The target is ribosomal protein S18-alanine N-acetyltransferase from Gemmatimonadota.

Target sequence: MGSVARGDIALPRRFMTAPLFAIRPTTADDVPAMASIEALAFSDPWPATSFHELLAHPFSRMATAVDDSGGIIGYCIMLQAADEAEIANIATAPGIRRRGVGARLLDDAIAAGTEAGVASMFLEVRESNAAARALYSSRGFVAVGRRRGYYRRPLEDALVLRRDVTAFE

Starting minibinder, 77 residues: MTAEEALAEFRELIEEFREENDEGDEVVRLELERLEDFFESFERRIENDPENLEKHARLGELYLRDFISPKFRGGAR

Structure prediction before any mutation:
Amino acid sequence: MGSVARGDIALPRRFMTAPLFAIRPTTADDVPAMASIEALAFSDPWPATSFHELLAHPFSRMATAVDDSGGIIGYCIMLQAADEAEIANIATAPGIRRRGVGARLLDDAIAAGTEAGVASMFLEVRESNAAARALYSSRGFVAVGRRRGYYRRPLEDALVLRRDVTAFE
Amino acid sequence: MTAEEALAEFRELIEEFREENDEGDEVVRLELERLEDFFESFERRIENDPENLEKHARLGELYLRDFISPKFRGGAR
């Protein structure tokens, strides 16, 4: 059963489920949209100046998820030094259907870190963020510590999570 | 700055961290482990790439300021 129409048509289901976004290196032009996503996604958002500073930072790897219309729908910022990396920030635009954008951004960061020789990856996550913790756990991150009162608005502990490359390679 | 001076400066900052924190705390011990791992890499980079000593020393400073500092952390929240 092939497609029946073109133009304003419904395509076969496998074409309709193809990825509708790509991941690419972040550019300075992305920052206004990133700052907007950040402000909507988090109660204690990074200011735009943090994103600009990290674009020039020697340890930084910044990636942007872009839909087929050129819209910015998510980003991931990884800091890498020596054989360690930190997922410093990861977010997806509010209102985006659950299409695995966050998972793809995380997988992109893990792959980039592995390619660059990273042996261990770290991140902090709100203890209450069950969805994010489930995602990280599914990618081999395990809790290795707790930072009391780390997050603000509201005040909350962070779990420190670690992923070792050799555990999944 | 010399390679010896850069290494001594970094080591001194690690010792300051030990003095200002309680090593009985599991997170403090984790952070010390990460600092020591980075120091070993820093030492290797200085020893294996001495013509770029100033670059490596600056990267060490940035590591302590921005990688260990909470300034750019917690965004996976």

All structures and effects on binding described here come from computational prediction rather than laboratory measurement.

Q: Is the variant with Arg73Tyr and Ala76Val a gain, a loss or neutral for binding?

A: A large predicted loss against the starting design, which serves as the reference until a variant outranks it. In the binder's C-terminal loop, Arg73 forms a salt bridge with target Glu124, while Ala76 touches target Leu123 and hydrogen-bonds through its backbone to target Tyr136. The variant cannot be placed reliably on the target. Lost charge or crowding by the branched valine could be responsible, but this step does not separate them.

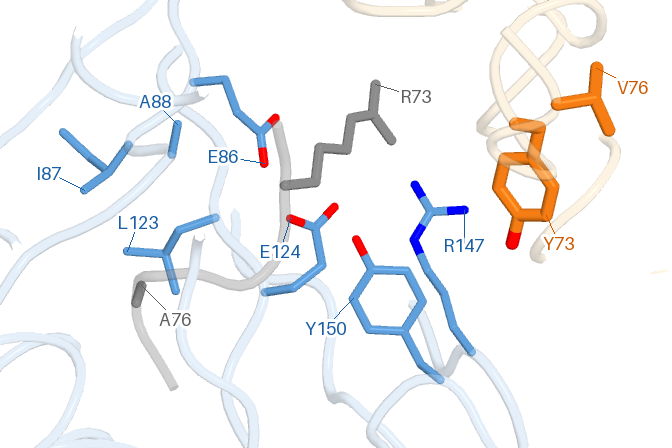
Arg73Tyr and Ala76Val are overlaid on the earlier pose near target Leu123 and Glu124, with old side chains gray, new ones orange and target residues blue. Throughout, dashed lines are the polar contacts of just the one model drawn; the text counts only contacts that most of the models share.

Q: What is the binding consequence of Arg34Glu?

A: Sharply reduced binding is predicted. Arg34, on the binder's second helix, lies against target Phe122 and forms salt bridges with target Glu84 and Glu86. Glutamate would put a negative charge beside those acids, and repulsion plausibly explains why no dependable complex emerges. The reference keeps its arginine.

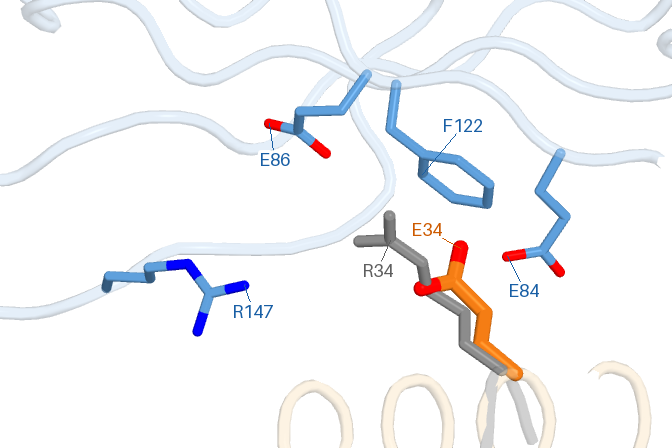
Arg34Glu is laid onto the earlier pose beside target Glu84, Glu86 and Phe122.

Q: Can you tell me whether Leu30Met damages the interface?

A: Yes, binding is expected to suffer badly. Binder Leu30 rests against target Val160 from the second helix, whereas the variant's placement is uncertain. Methionine is also hydrophobic, so its longer, more flexible shape may be the difficulty, though the contacts do not explain so large an effect. Leucine stays.

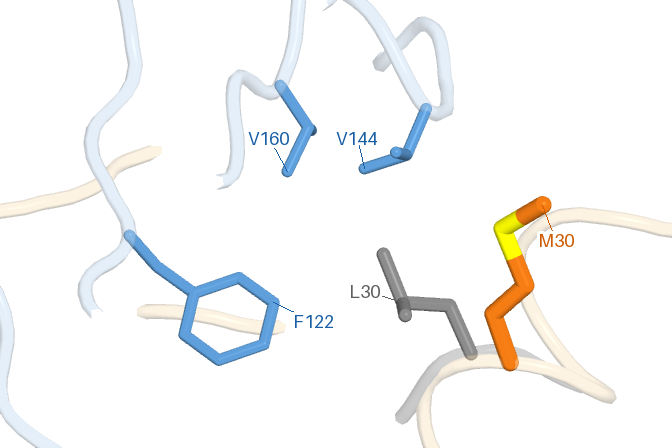
Leu30Met is superimposed on the earlier pose near target Phe122, Val144 and Val160.

Q: Does Phe38Met reduce the binder's affinity for the target?

A: Yes, predicted affinity falls steeply. Phe38, on the binder's second helix, covers target Ala81 and Ala82; with methionine there is no trustworthy bound arrangement. Such small target side chains may need a broad, rigid ring to fill the space above them. The edit is dropped.

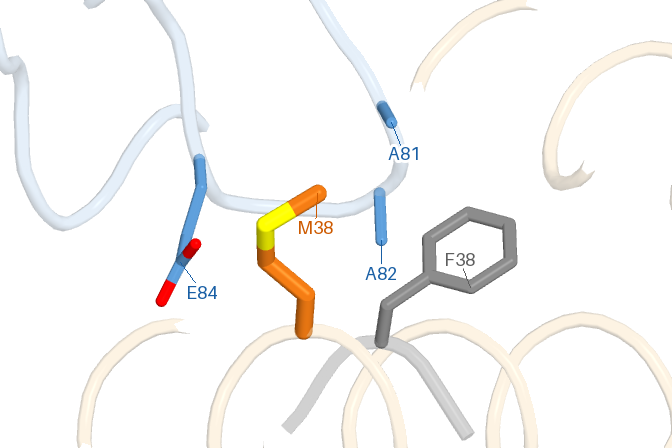
Phe38Met is shown with target Ala81, Ala82 and Glu84.

Q: What is the net effect of giving the reference both Arg45Val and Phe67Asp?

A: A large net loss in modelled binding. Binder Arg45, on the second helix, only grazes target Ala82, while binder Phe67, on the third, nestles against target Leu79, Gln80, Ala81, Ala85 and Glu86. The variant has no convincing placement. Replacing a ring with an acid beside target Glu86 looks costly, but neither edit is tried alone, and neither is kept.

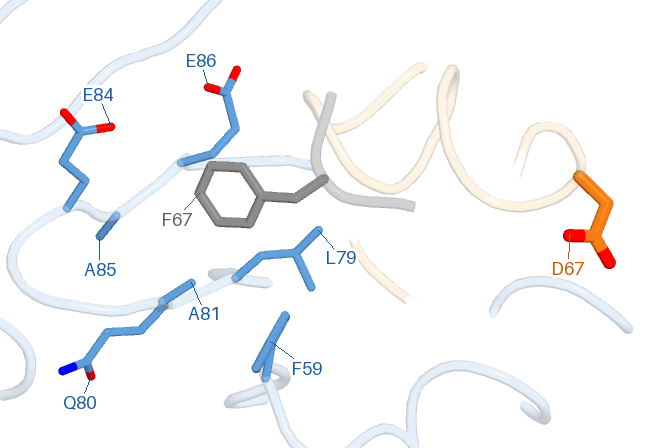
Phe67Asp is laid onto the earlier pose among target Leu79, Ala81, Ala85 and Glu86.

Q: Is binding impaired by Val27Glu?

A: Yes, severely so in the prediction. Val27, on the binder's second helix, lies along the target strand at Gly145, Arg146 and Arg147. The arginines might seem to invite an acid, yet the variant yields no reliable complex. The site probably suits a compact nonpolar group better than a charge that must shed water to fit. Valine remains.

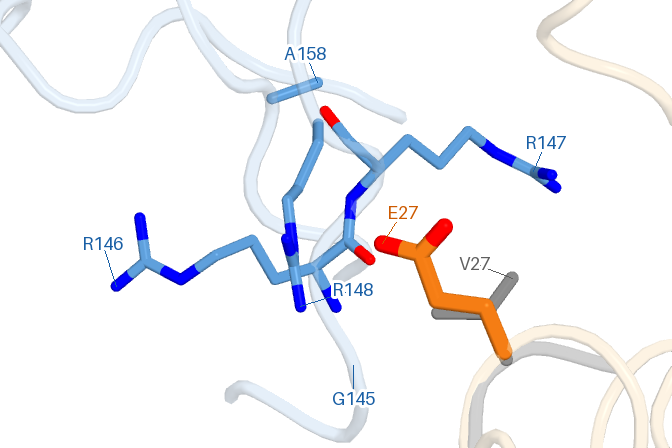
Val27Glu is overlaid on the earlier pose along target Gly145, Arg146 and Arg147.

Q: Should Arg34Ser be labelled a gain, a loss or neutral for binding?

A: A large computed loss, so the reference stands. Serine is too short and uncharged to replace the binder arginine's salt bridges to target Glu84 and Glu86, and the variant's position is unresolved. Since serine brings no repelling charge, this suggests that the arginine's own interactions matter, perhaps including its contact with target Phe122.

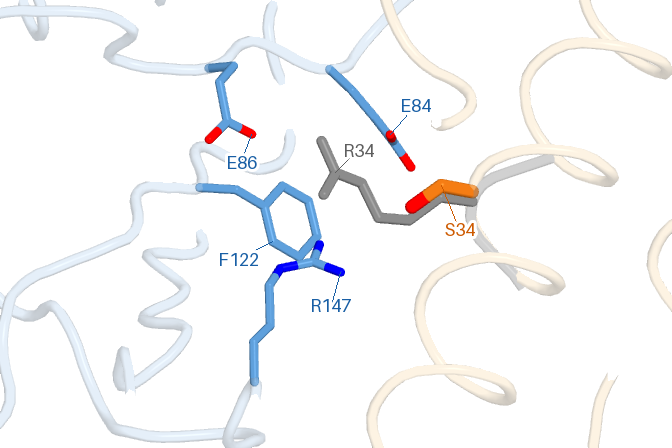
Arg34Ser is superimposed on the earlier pose beside target Glu84, Glu86 and Phe122.

Q: How would you summarise the effect of Leu59Asp on binding?

A: Predicted binding is enhanced, and this variant becomes the reference. On the binder's third helix, Leu59 touches Pro58 and Phe59 of a target loop; aspartate retains only the contact with target Phe59. The contacts do not explain the gain. One possibility is that a partly exposed position suits a short polar side chain.

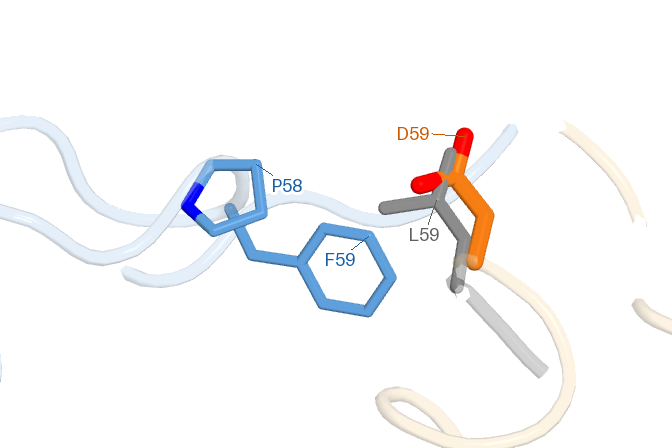
Binder edit Leu59Asp is shown next to target Pro58 and Phe59.

Q: Would Arg73His damage the interface?

A: No, binding is predicted to hold at about the same level. In the reference, binder Arg73 forms salt bridges with target Glu86 and Glu124 but sits near the like charge of target Arg147. Histidine still touches both acids, hydrogen-bonds to target Glu124 and adds a backbone hydrogen bond to target Tyr150. These bonds and reduced repulsion may offset the lost salt bridges. With no clear advantage, the edit is not carried forward.

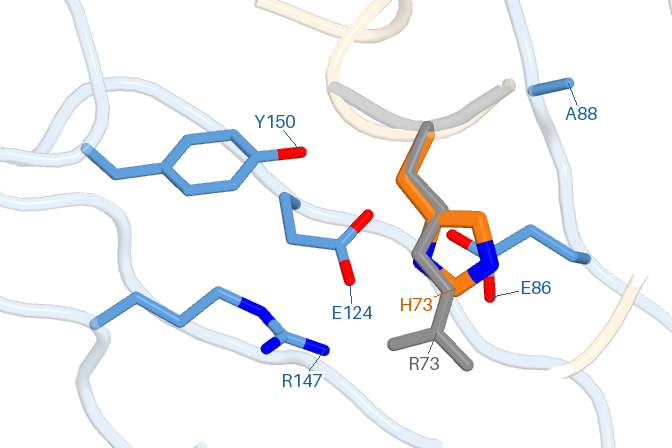
Arg73His is shown among target Glu86, Glu124, Arg147 and Tyr150.

Q: Do Glu31Trp and Asp37Leu together reduce affinity?

A: Yes, computed affinity drops greatly. On the binder's second helix, Glu31 forms a salt bridge with target Arg147, while Asp37 sits close to another acid, target Glu84. The variant cannot be positioned with confidence. Losing the bridge and adding a bulky ring may outweigh any relief from repulsion, although each edit's share is unknown. Both are discarded.

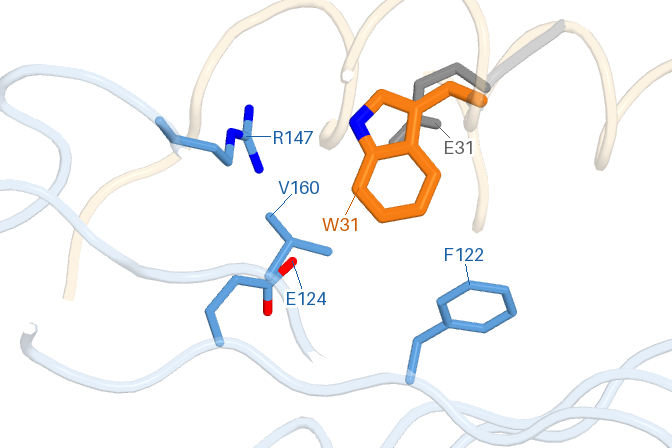
Glu31Trp is shown with target Phe122, Glu124, Arg147 and Val160.

Q: What is the net effect on binding when the reference takes on Arg34Phe?

A: A heavy net loss is predicted, leaving the reference unchanged. Phenylalanine could in principle mimic the binder arginine's contact with target Phe122, but it cannot pair with target Glu84 and Glu86, and no credible complex results. Acidic, small polar and aromatic replacements all fare poorly, which points to a need for a long, positive side chain.

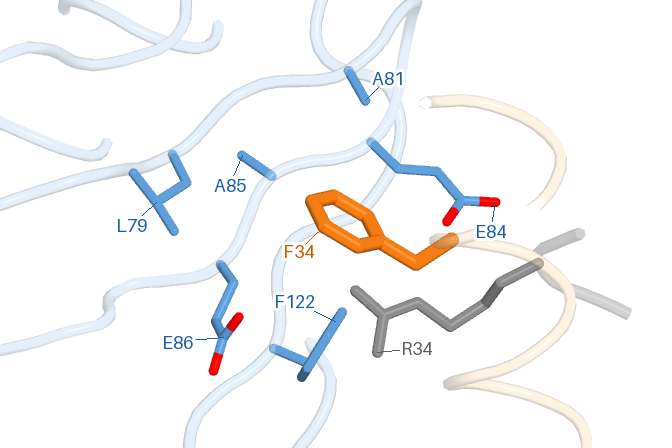
Arg34Phe is shown near target Glu84, Glu86 and Phe122.

Q: Is binding impaired by Ser41Phe?

A: Not at all; modelled binding is greatly enhanced. Ser41, on the binder's second helix, scarcely reaches target Ala82, whereas phenylalanine spreads over target Phe59, Ala81 and Ala82. Nearby, binder Phe42 and Arg45 gain contact with target Phe59, and binder Phe38 with target Glu84. In exchange, binder Asp66 loses its packing against target His57, and binder Phe67 parts from target Phe59 and Leu79. Filling a hydrophobic gap probably more than repays those losses. This variant is the new reference.

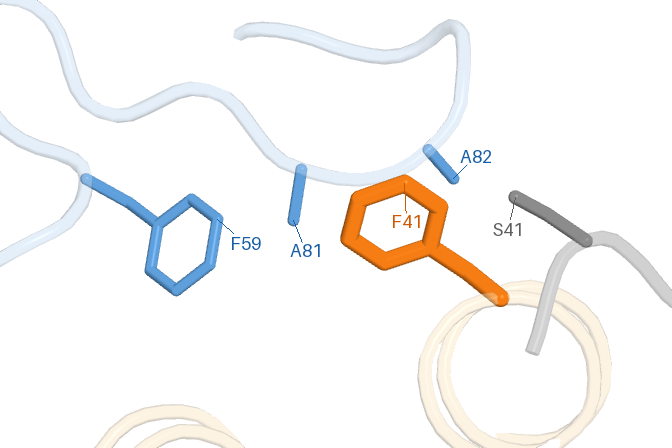
Ser41Phe is shown against target Phe59, Ala81 and Ala82.

Q: Does the variant with Asp37Arg and Pro70Gly count as a gain, a loss or neutral?

A: A predicted gain, and both edits enter the reference. Where binder Asp37 faces the like charge of target Glu84, arginine forms salt bridges with target Asp83 and Glu84. In the binder's loop, Pro70 has no consistent contact, and glycine just brushes target Tyr150. Binder Phe72 and Arg73 also gain packing against target Leu79 and Arg147 respectively, while binder Ala76 loses it against target Tyr136. Turning repulsion into attraction is the likelier explanation, but a more flexible loop may contribute, and this step isolates neither.

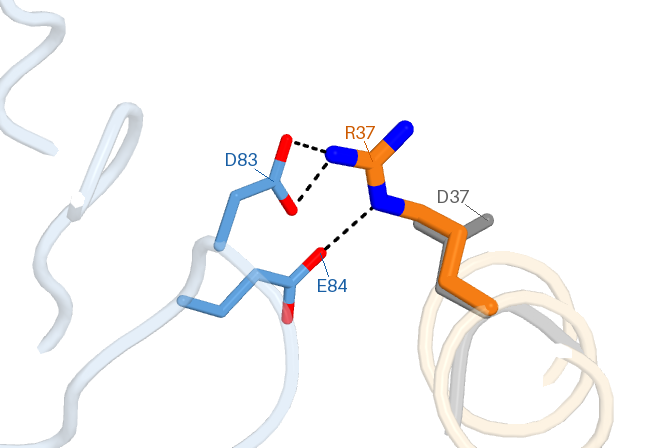
Asp37Arg is shown beside target Asp83 and Glu84.

Q: What is the binding consequence of combining Phe72Pro and Ala76Glu?

A: Much weaker binding is expected, so neither is kept. In the binder's loop, Phe72 sits among target Trp46, Ser50, Glu53, Leu54 and Leu79. Proline instead touches target Tyr150 and Tyr151, with a backbone hydrogen bond to target Trp46. Binder residue 76 leaves target Leu123 and Tyr136 for target Phe42 and Tyr151 and a salt bridge with target Arg126.

Other contacts appear, including binder Tyr63 with target His57, but binder Arg73 loses its bridge to target Glu124 and binder Asp66 its hydrogen bond to target His57. Either edit could drive this apparent rearrangement of the loop, whose new contacts seem a poor trade for the old.

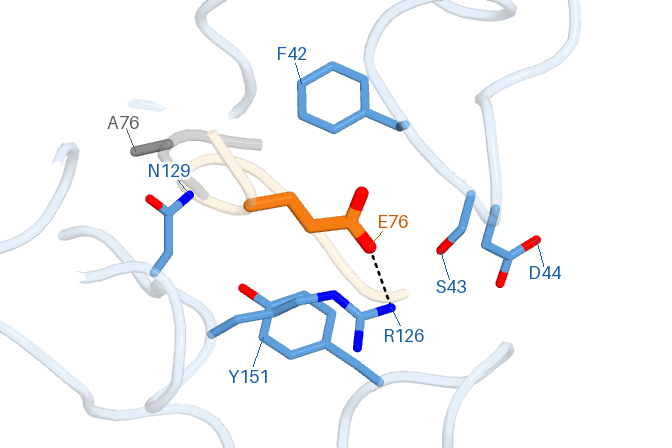
Ala76Glu is shown near target Phe42, Arg126 and Tyr151, with the old binder laid onto the new pose.

Q: Could you tell me whether Phe72Tyr damages the interface?

A: No, predicted binding is about the same. Like the binder's phenylalanine, tyrosine contacts target Trp46, Leu54 and Leu79, but it swaps packing against target Ser50 and Glu53 for a hydrogen bond to that glutamate. The shared aromatic ring appears to be what matters. The reference retains Phe72.

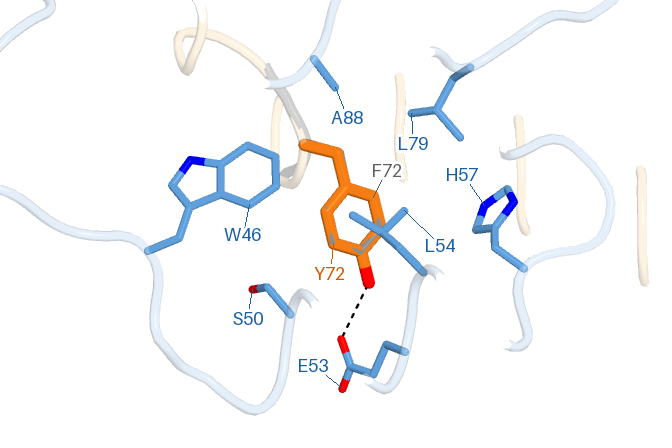
Phe72Tyr is shown among target Trp46, Glu53, Leu54 and Leu79.

Q: Does Arg45Ser reduce the binder's affinity?

A: No, computed affinity seems steady. Arg45, on the binder's second helix, leans against target Phe59, while serine makes no lasting contact. Binder Phe38 and Phe41 also lose touch with target Ala81, and binder Tyr63 with target Gln80. These contacts seem dispensable here, but the edit offers no benefit and is not adopted.

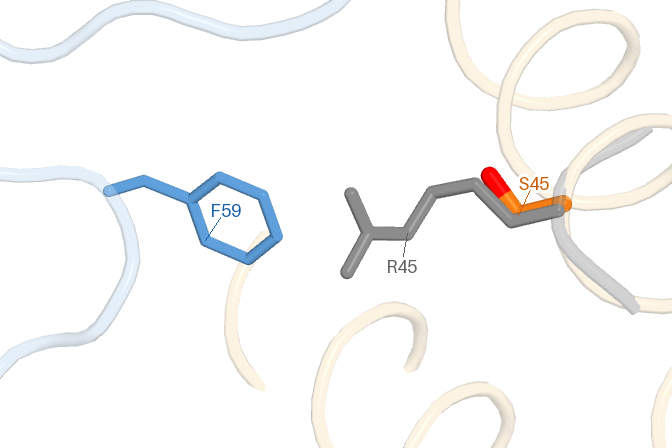
Arg45Ser is shown next to target Phe59.

Q: Which design ranks best overall?

A: The one carrying Asp37Arg, Ser41Phe, Leu59Asp and Pro70Gly. Its predicted binding is far better than that of the start, and its interface is modelled with confidence.

Final sequence: MTAEEALAEFRELIEEFREENDEGDEVVRLELERLERFFEFFERRIENDPENLEKHARDGELYLRDFISGKFRGGAR

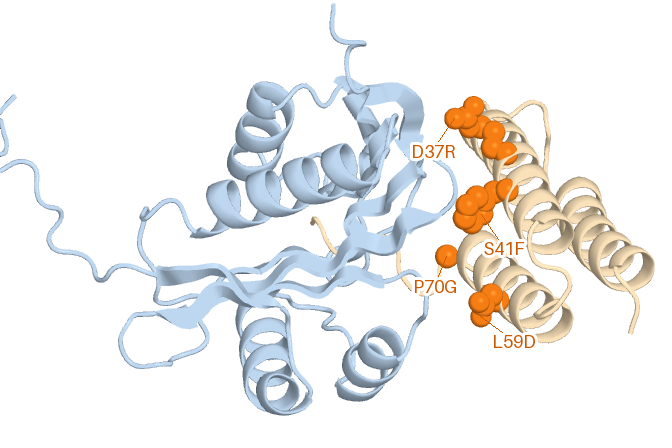
The whole final complex shows the target in pale blue and the binder in pale orange, with side chains that differ from the start as orange spheres.

Q: What does this target want from a binder?

A: Along the binder's second helix, the predictions favor matched charge and close hydrophobic fit. That means arginine at 34 facing target Glu84 and Glu86, and probably at 37 facing target Asp83 and Glu84. It also means valine at 27 and leucine at 30 against the target's strands, and phenylalanines at 38 and 41 around target Ala81. Binder Glu31 pairs with target Arg147, though it is never changed alone. Binder position 45 tolerates serine, and on the third helix position 59 does better with aspartate than leucine.

In the binder's loop, the predictions favor an aromatic ring at 72 and arginine or histidine at 73 to engage target Glu124. Alanine is the safest choice at 76, although larger residues appear only in paired edits. Binder Gly75 bonds to the backbone of target Ala88 and Ile90, and binder Arg77 pairs with target Glu38, but their importance is untested.

The binder changes that the predictions disfavor are replacing Arg34, putting an acid at 27, and using methionine at 30 or 38. Less certainly, because each comes with another edit, they argue against tryptophan at 31, aspartate at 67, proline at 72 and tyrosine at 73.